Designing a nanobody against the sporulation protein YabP

The most distinctive residue at this site is a leucine in a target loop, where side chains from the nanobody's framework and CDR2 converge. The target is sporulation protein YabP from Oscillospiraceae, possibly just one domain of it. All structures and outcomes here come from computation, not from measurement.

Target sequence: MNENNIQTKPHNVIIDNRRKMELTGVRDVSGFDEQTVSLITEMGGLVIKGTGLHITRLSLDTGDVTVEGNVNAMQYTTAGTPSKGIVSKLFR

Starting nanobody: DVQLQASGGGSVQAGGSLRLSCVASQNLLNFYQMGWYRQVPGSQRERVALIVGDVEAYAGSVEGRFTISRDNAKNSIYLQMNNLKPEDSAVYYCRAIGDDAYWGQGTQVTVSS

Folding the sequences together gives this model.
């Protein structure tokens, strides 16, 4: 039997006490600073807003990302690469 | 205008080592992501090793054998490639991403069995 059950990587987000986010299915980091982390995920663009944000782990094979800091909000964007300009329009 | 100059490619037998260098024309602190990609003819460029912020990430096929590093004083990133295999043969490109994305020119790595 040769059924391949790996299609796309699942995208999950676990938020621990609003201080730590564990994400899977992340394809790329499209920008970040201490207030904003912008990701391209299997389920679209994702903007994380907060304070003191930083990436502490990134795996290219699995698309696992850990973000630490104070998490205030997260918002999925339309399909496409999130950018600083796109994020500004979405939050205005 | 950002320029990236890659060097250090060459021919080596399997099991050997090479070190790639990439010099940027700007301060590396201007970039949030930088690293190395590789491409064999007829394929898309694939990510090999990246620095994102302060975190290093590797493709599984090279993890444990390749090491990415940077020297901010020299505006340079490096790829130390140990225990090279024939499947590592490719053109290697450095890349840096800040306000825009920039590519270096390729440097050929050829690993013979």
């Amino acid at each position: 039997m040769n059924e391949n059950n790996i299609q796309t990587k699942p995208h999950n987000v676990i938020i621990d006490n609003r201080r730590k986010m564990e994400l899977t299915g992340v394809r790329d980091v499209s920008g970040f600073d201490e207030q904003t982390v912008s990701l391209i995920t299997e389920m679209g663009g994702l903007v994380i807003k907060g304070t003191g944000l930083h990436i502490t782990r990134l795996s290219l094979d699995t698309g696992d990302v850990t973000v630490e800091g104070n998490v205030n909000a997260m918002q999925y964007t339309t399909a496409g690469t999130p950018s600083k300009g796109i994020v500004s329009k979405l939050f205005r | 205008d950002v320029q990236l100059q890659a060097s250090g490619g060459g021919s080596v037998q399997a099991g050997g080592s090479l070190r790639l260098s990439c010099v940027a024309s700007q301060n590396l602190l201007n970039f949030y992501q930088m690293g190395w990609y590789r491409q064999v003819p007829g394929s898309q460029r694939e990510r090999v090793a990246l620095i994102v912020g302060d975190v290093e990430a590797y493709a599984g096929s090279v993890e444990g054998r390749f090491t990415i590093s940077r020297d901010n004083a020299k505006n340079s990133i490096y790829l130390q490639m140990n225990n090279l295999k024939p499947e590592d043969s490719a053109v290697y490109y450095c890349r840096a991403i800040g306000d825009d994305a920039y590519w270096g020119q390729g440097t050929q790595v050829t690993v013979s069995s």

Numbering is sequential along each chain and follows no antibody scheme. In the starting model, that leucine, target L60, lies against binder R47, L50 and A57. Binder V52 and V55 cover strand residues nearby, while in CDR1, Y32 and Q33 hydrogen bond to the target stretch from D28 to S30. Every swap is made in the binder, starting from the best design so far, which I'll call the incumbent.

Variant A57->L behaves in the prediction as a badly compromised binder. The CDR2 alanine sits against target L58 and L60, and with leucine there the nanobody has no reliable placement. More hydrophobic surface sounds attractive beside leucines, but the methyl group probably fills the available room already.

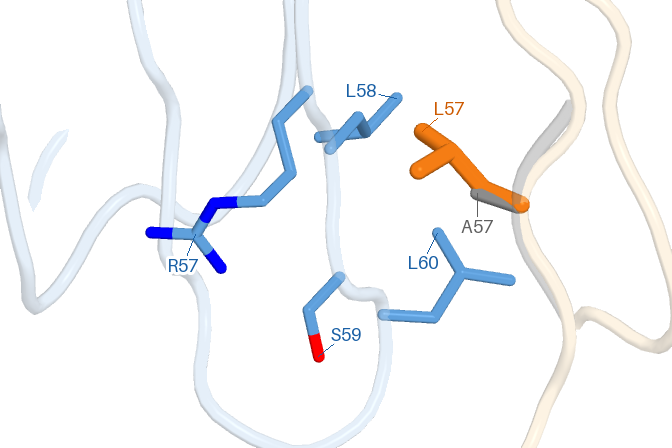
A57->L overlaid on the earlier design's pose near target R57, L58, S59 and L60, with the old side chain gray, the new one orange and target residues blue. Only one of the repeated predictions is pictured each time, with dashes for its possible hydrogen bonds; a bond that most other predictions lack is treated as absent in the text.

The L50->P variant is predicted to show much weaker binding than the incumbent. Binder L50, in CDR2, rests on target L60, whereas the proline version yields no convincing complex. Proline has less reach, lacks a backbone NH and restricts the main chain, so it may distort this part of CDR2.

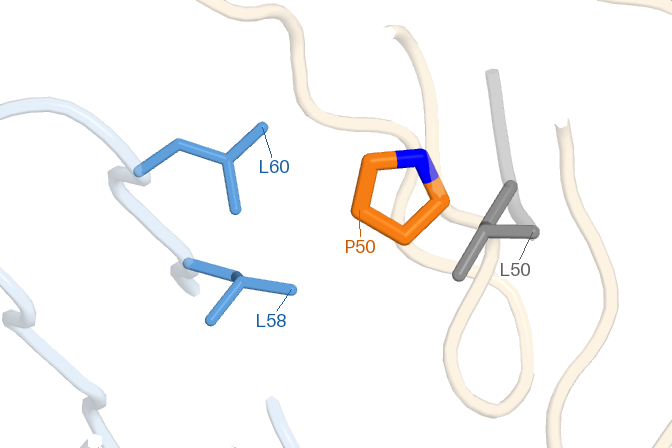
L50->P beside target L58 and L60.

When you put Q33->R and Y58->N into the binder together, predicted affinity for the target falls sharply. Binder Q33 hydrogen bonds to target D28 and the backbone of V29, while Y58 in CDR2 only grazes target L60. The variant's pose is too uncertain to read contacts from. Arginine could suit an aspartate yet be too long to keep the backbone bond, but the effects of the two swaps can't be separated.

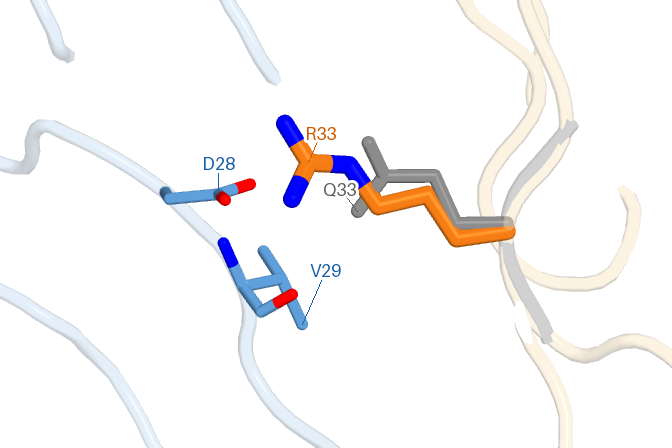
Q33->R overlaid on the earlier pose, with target D28 and V29.

With G53->T, the modelled complex seems more tightly bound. The CDR2 glycine hardly reaches target F32, but threonine packs against it, and binder Y32 now contacts that phenylalanine as well. A compact side chain plausibly fills a gap beside the ring. This variant becomes the incumbent.

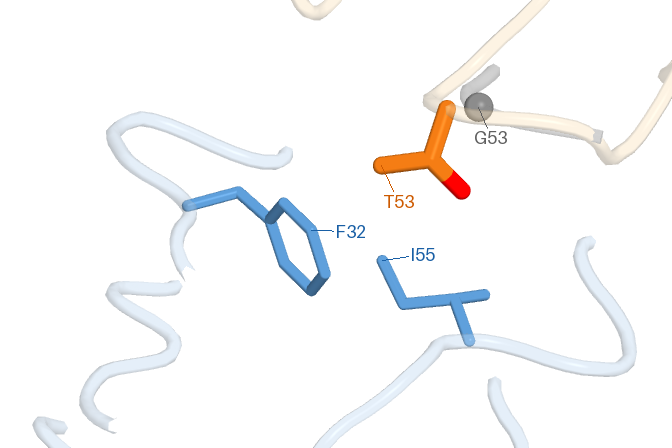
G53->T with target F32 and I55.

Y32->F is predicted to favor complex formation. In the incumbent, this CDR1 tyrosine lies across target V29, S30, G31 and F32 and hydrogen bonds to the backbone of S30 and G31. Phenylalanine covers the same residues without those bonds, so the contacts alone don't explain the gain. Perhaps the ring does the useful work, and the hydroxyl costs more to pull out of water than it repays. The swap is carried forward, so both chains now have an F32.

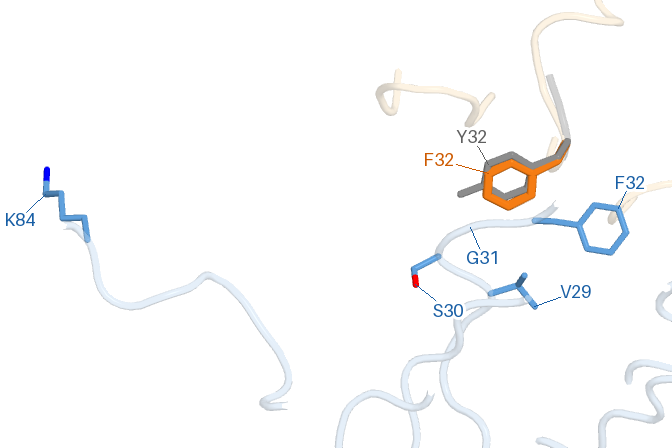
Binder Y32->F with target V29, S30, G31, F32 and K84.

Set V55->Q plus R95->Y against the incumbent, and the predicted advantage goes to the incumbent by a wide margin. Binder V55 nestles against target I55, T56 and R57, and R95 in CDR3 brushes target D28. With both replaced, no dependable pose emerges. Losing a compact hydrophobe could be responsible, as could losing a positive charge near the aspartate, or both.

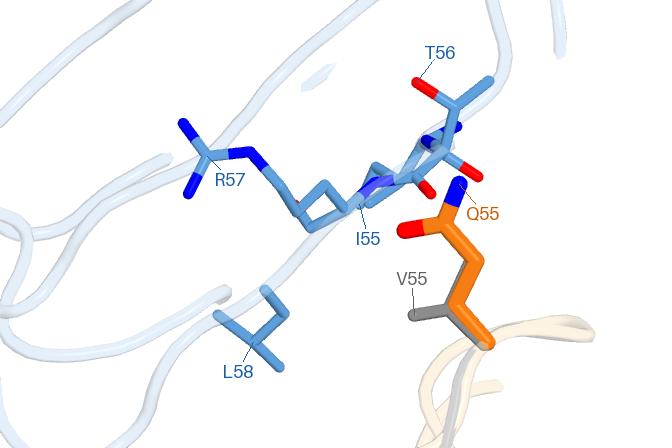
V55->Q overlaid on the earlier pose, with target I55, T56, R57 and L58.

Variant F32->M is modelled as a severely compromised binder. The binder's ring spans target V29 through F32, and methionine leaves the docking unresolved. Hydrophobicity alone seems insufficient here, perhaps because a flexible chain can't reproduce a flat face lying over the strand.

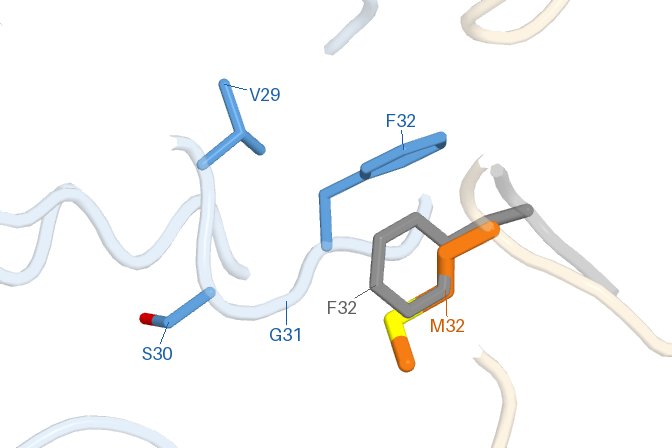
Binder F32->M with target V29, S30, G31 and F32.

The A57->L variant, now built on the incumbent carrying T53 and F32, is expected to bind far more weakly than that incumbent. Alanine's fit against target L58 and L60 again gives way to an uncertain placement. The gains elsewhere apparently create no extra room here.

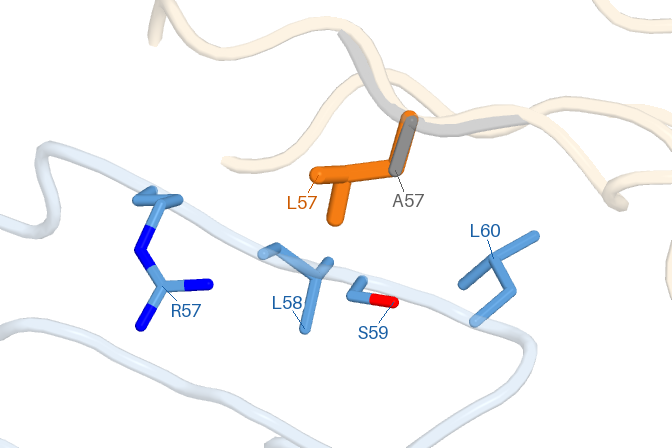
A57->L overlaid on the earlier pose, with target R57, L58, S59 and L60.

When you put Q33->N and D100->G into the binder, computed affinity rises. Asparagine is a methylene shorter than glutamine but keeps the hydrogen bonds to target D28 and the V29 backbone. Binder position 100, in CDR3, makes no lasting target contact before or after. Meanwhile, framework R47 gains packing against target R27 and a hydrogen bond to the backbone of target L60. The shorter amide may let the chains settle closer, or removing the aspartate may change the charge or flexibility of CDR3 helpfully. Neither swap is tested alone, and both pass into the new incumbent.

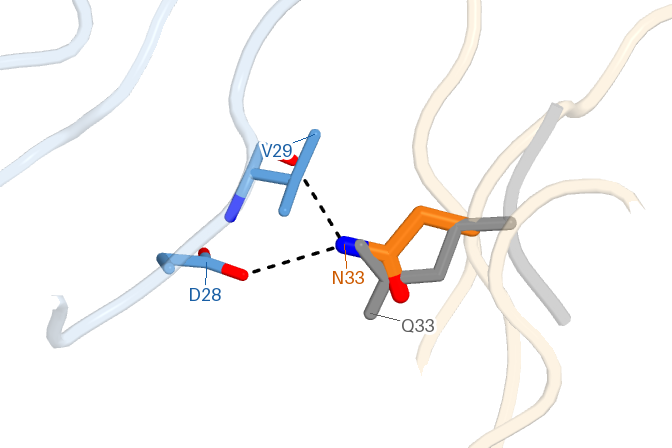
Q33->N with target D28 and V29.

With A59->K, the predicted complex seems about as tightly bound as before. Alanine and lysine at this CDR2 position both just skim target L60 and D61. You might expect lysine to pair with the aspartate, but no salt bridge appears. The incumbent keeps A59.

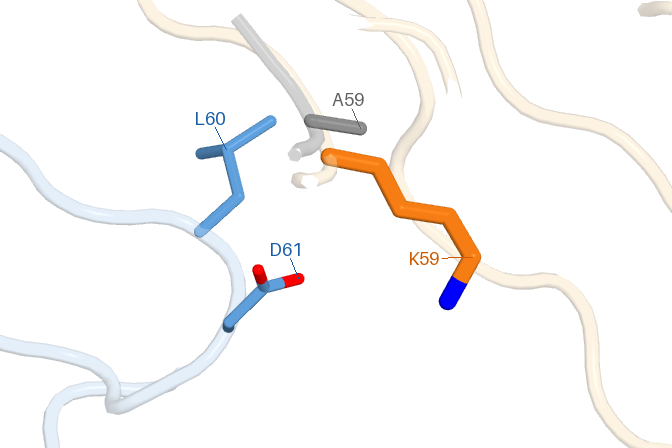
A59->K with target L60 and D61.

L50->V is predicted to leave complex formation more or less unaffected. Valine still reaches target L60, although binder R47 loses its hydrogen bond to that residue's backbone. Taken with the proline result, this suggests that a smaller aliphatic residue is acceptable provided it suits the backbone. L50 stays.

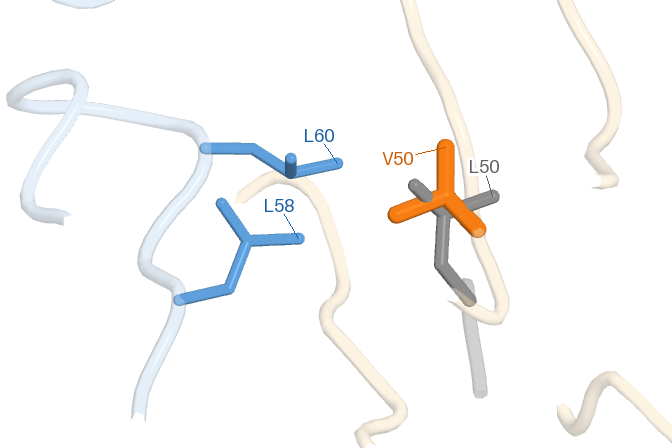
L50->V with target L58 and L60.

M34->L against the incumbent is a tie in predicted binding. Neither side chain at this CDR1 position holds a contact with the target, so a conservative hydrophobic swap probably changes little at the interface. It isn't carried forward.

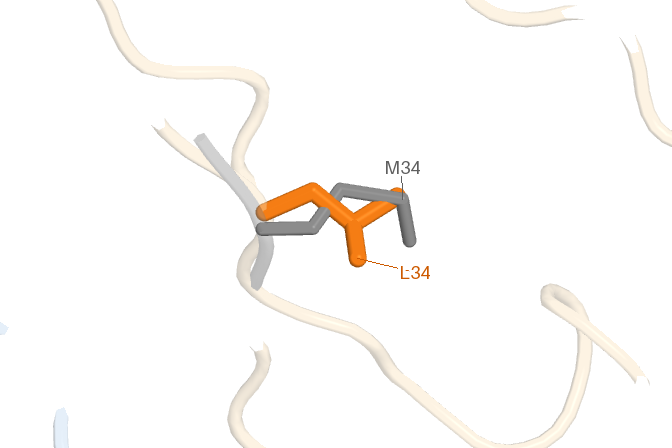
M34->L, with no target residue near enough to be drawn.

Variant A57->M comes out of the prediction as a much poorer binder. Where alanine tucks against target L58 and L60, methionine gives no trustworthy bound arrangement. It is unbranched and more adaptable than leucine, so their shared result points to size as the likely problem.

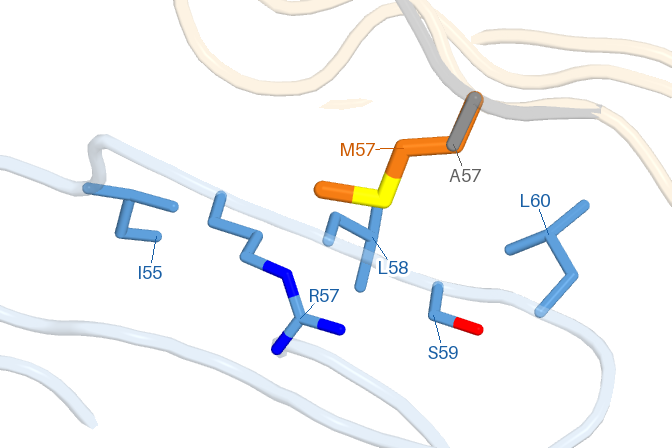
A57->M overlaid on the earlier pose, with target I55, R57, L58, S59 and L60.

The T53->R variant is expected to show much weaker binding than the incumbent. Arginine touches target F32 as threonine does, but binder V55 loses its contact with target I55. My reading is that the long, charged side chain fits only by disturbing the neighboring part of CDR2.

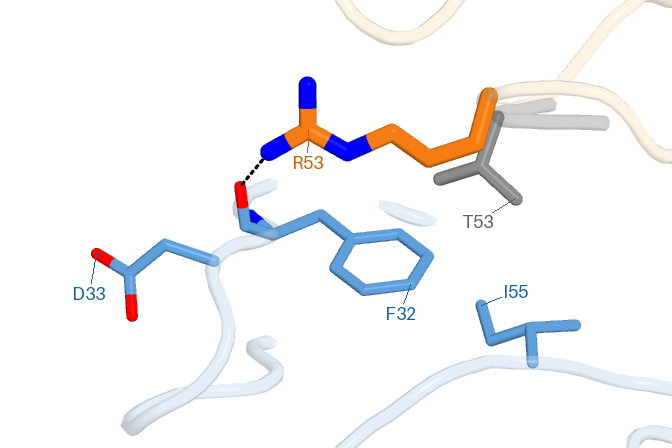
T53->R with target F32, D33 and I55.

When you put F32->L into the binder, predicted affinity drops steeply. Phenylalanine covers target V29, S30, G31 and F32, and leucine retains only the last of these. The pose also shifts, and binder R47 stops packing against target R27. Like the methionine result, this suggests that a broad aromatic face helps seat the nanobody.

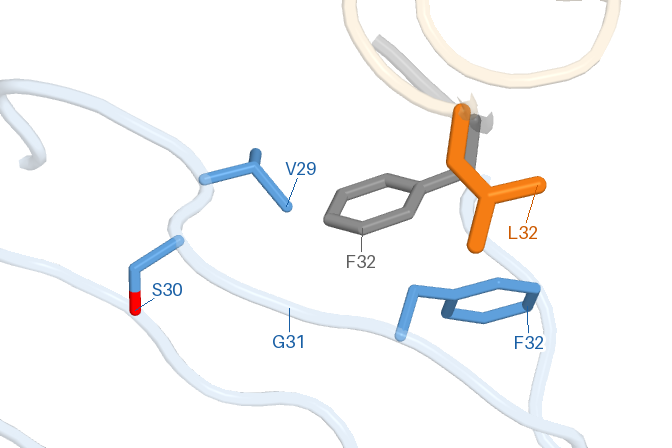
Binder F32->L with target V29, S30, G31 and F32.

With T53->Y, the modelled complex seems far more loosely bound. Tyrosine preserves threonine's contact with target F32, but the packing between binder R47 and target R27 disappears. That modest change doesn't fully explain so large a drop. Since arginine also fares badly, excess bulk is a reasonable guess, and T53 stays.

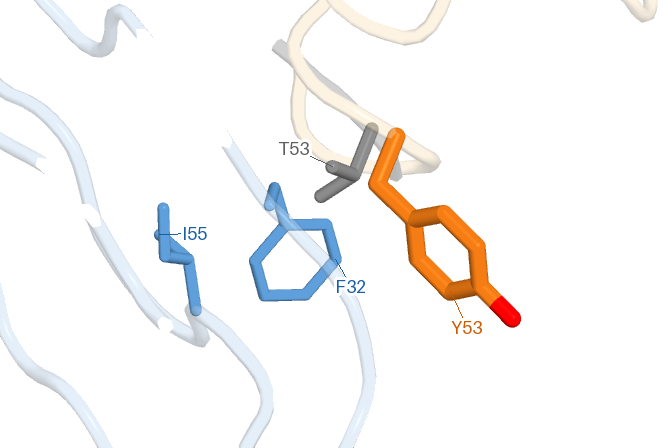
T53->Y with target F32 and I55.

The best design overall carries Y32->F, Q33->N, G53->T and D100->G. It is predicted to bind far better than the starting nanobody, and its interface is modelled with confidence.

Final nanobody: DVQLQASGGGSVQAGGSLRLSCVASQNLLNFFNMGWYRQVPGSQRERVALIVTDVEAYAGSVEGRFTISRDNAKNSIYLQMNNLKPEDSAVYYCRAIGDGAYWGQGTQVTVSS

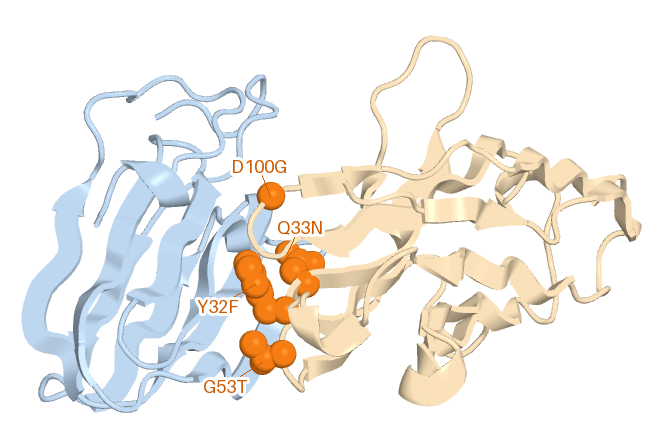
The whole final complex, with the target pale blue, the binder pale orange and the side chains that differ from the start as orange spheres.

For this target, the predictions favor an aromatic ring at binder position 32 lying across target V29 through F32, with phenylalanine ahead of tyrosine. Beside it, position 33 suits an amide that hydrogen bonds to target D28 and the V29 backbone, though asparagine's advantage is seen only together with G100. In CDR2 they favor compact side chains: threonine at 53 against target F32, alanine at 57 against target L58 and L60, and leucine or valine at 50 against target L60.

The final model also has binder V52 on target V29 and L58, and binder V55 on target I55 through R57. Framework R47 bonds to the backbone of target R27 and L60, the backbone of binder G60 bonds to target D61, and binder R95 forms a salt bridge with target D28. None of these is swapped alone, so the case for keeping them rests mainly on their contacts. What the predictions most clearly disfavor in the binder is extra bulk at 57, large side chains at 53, proline at 50 and a non-aromatic substitute for the ring at 32.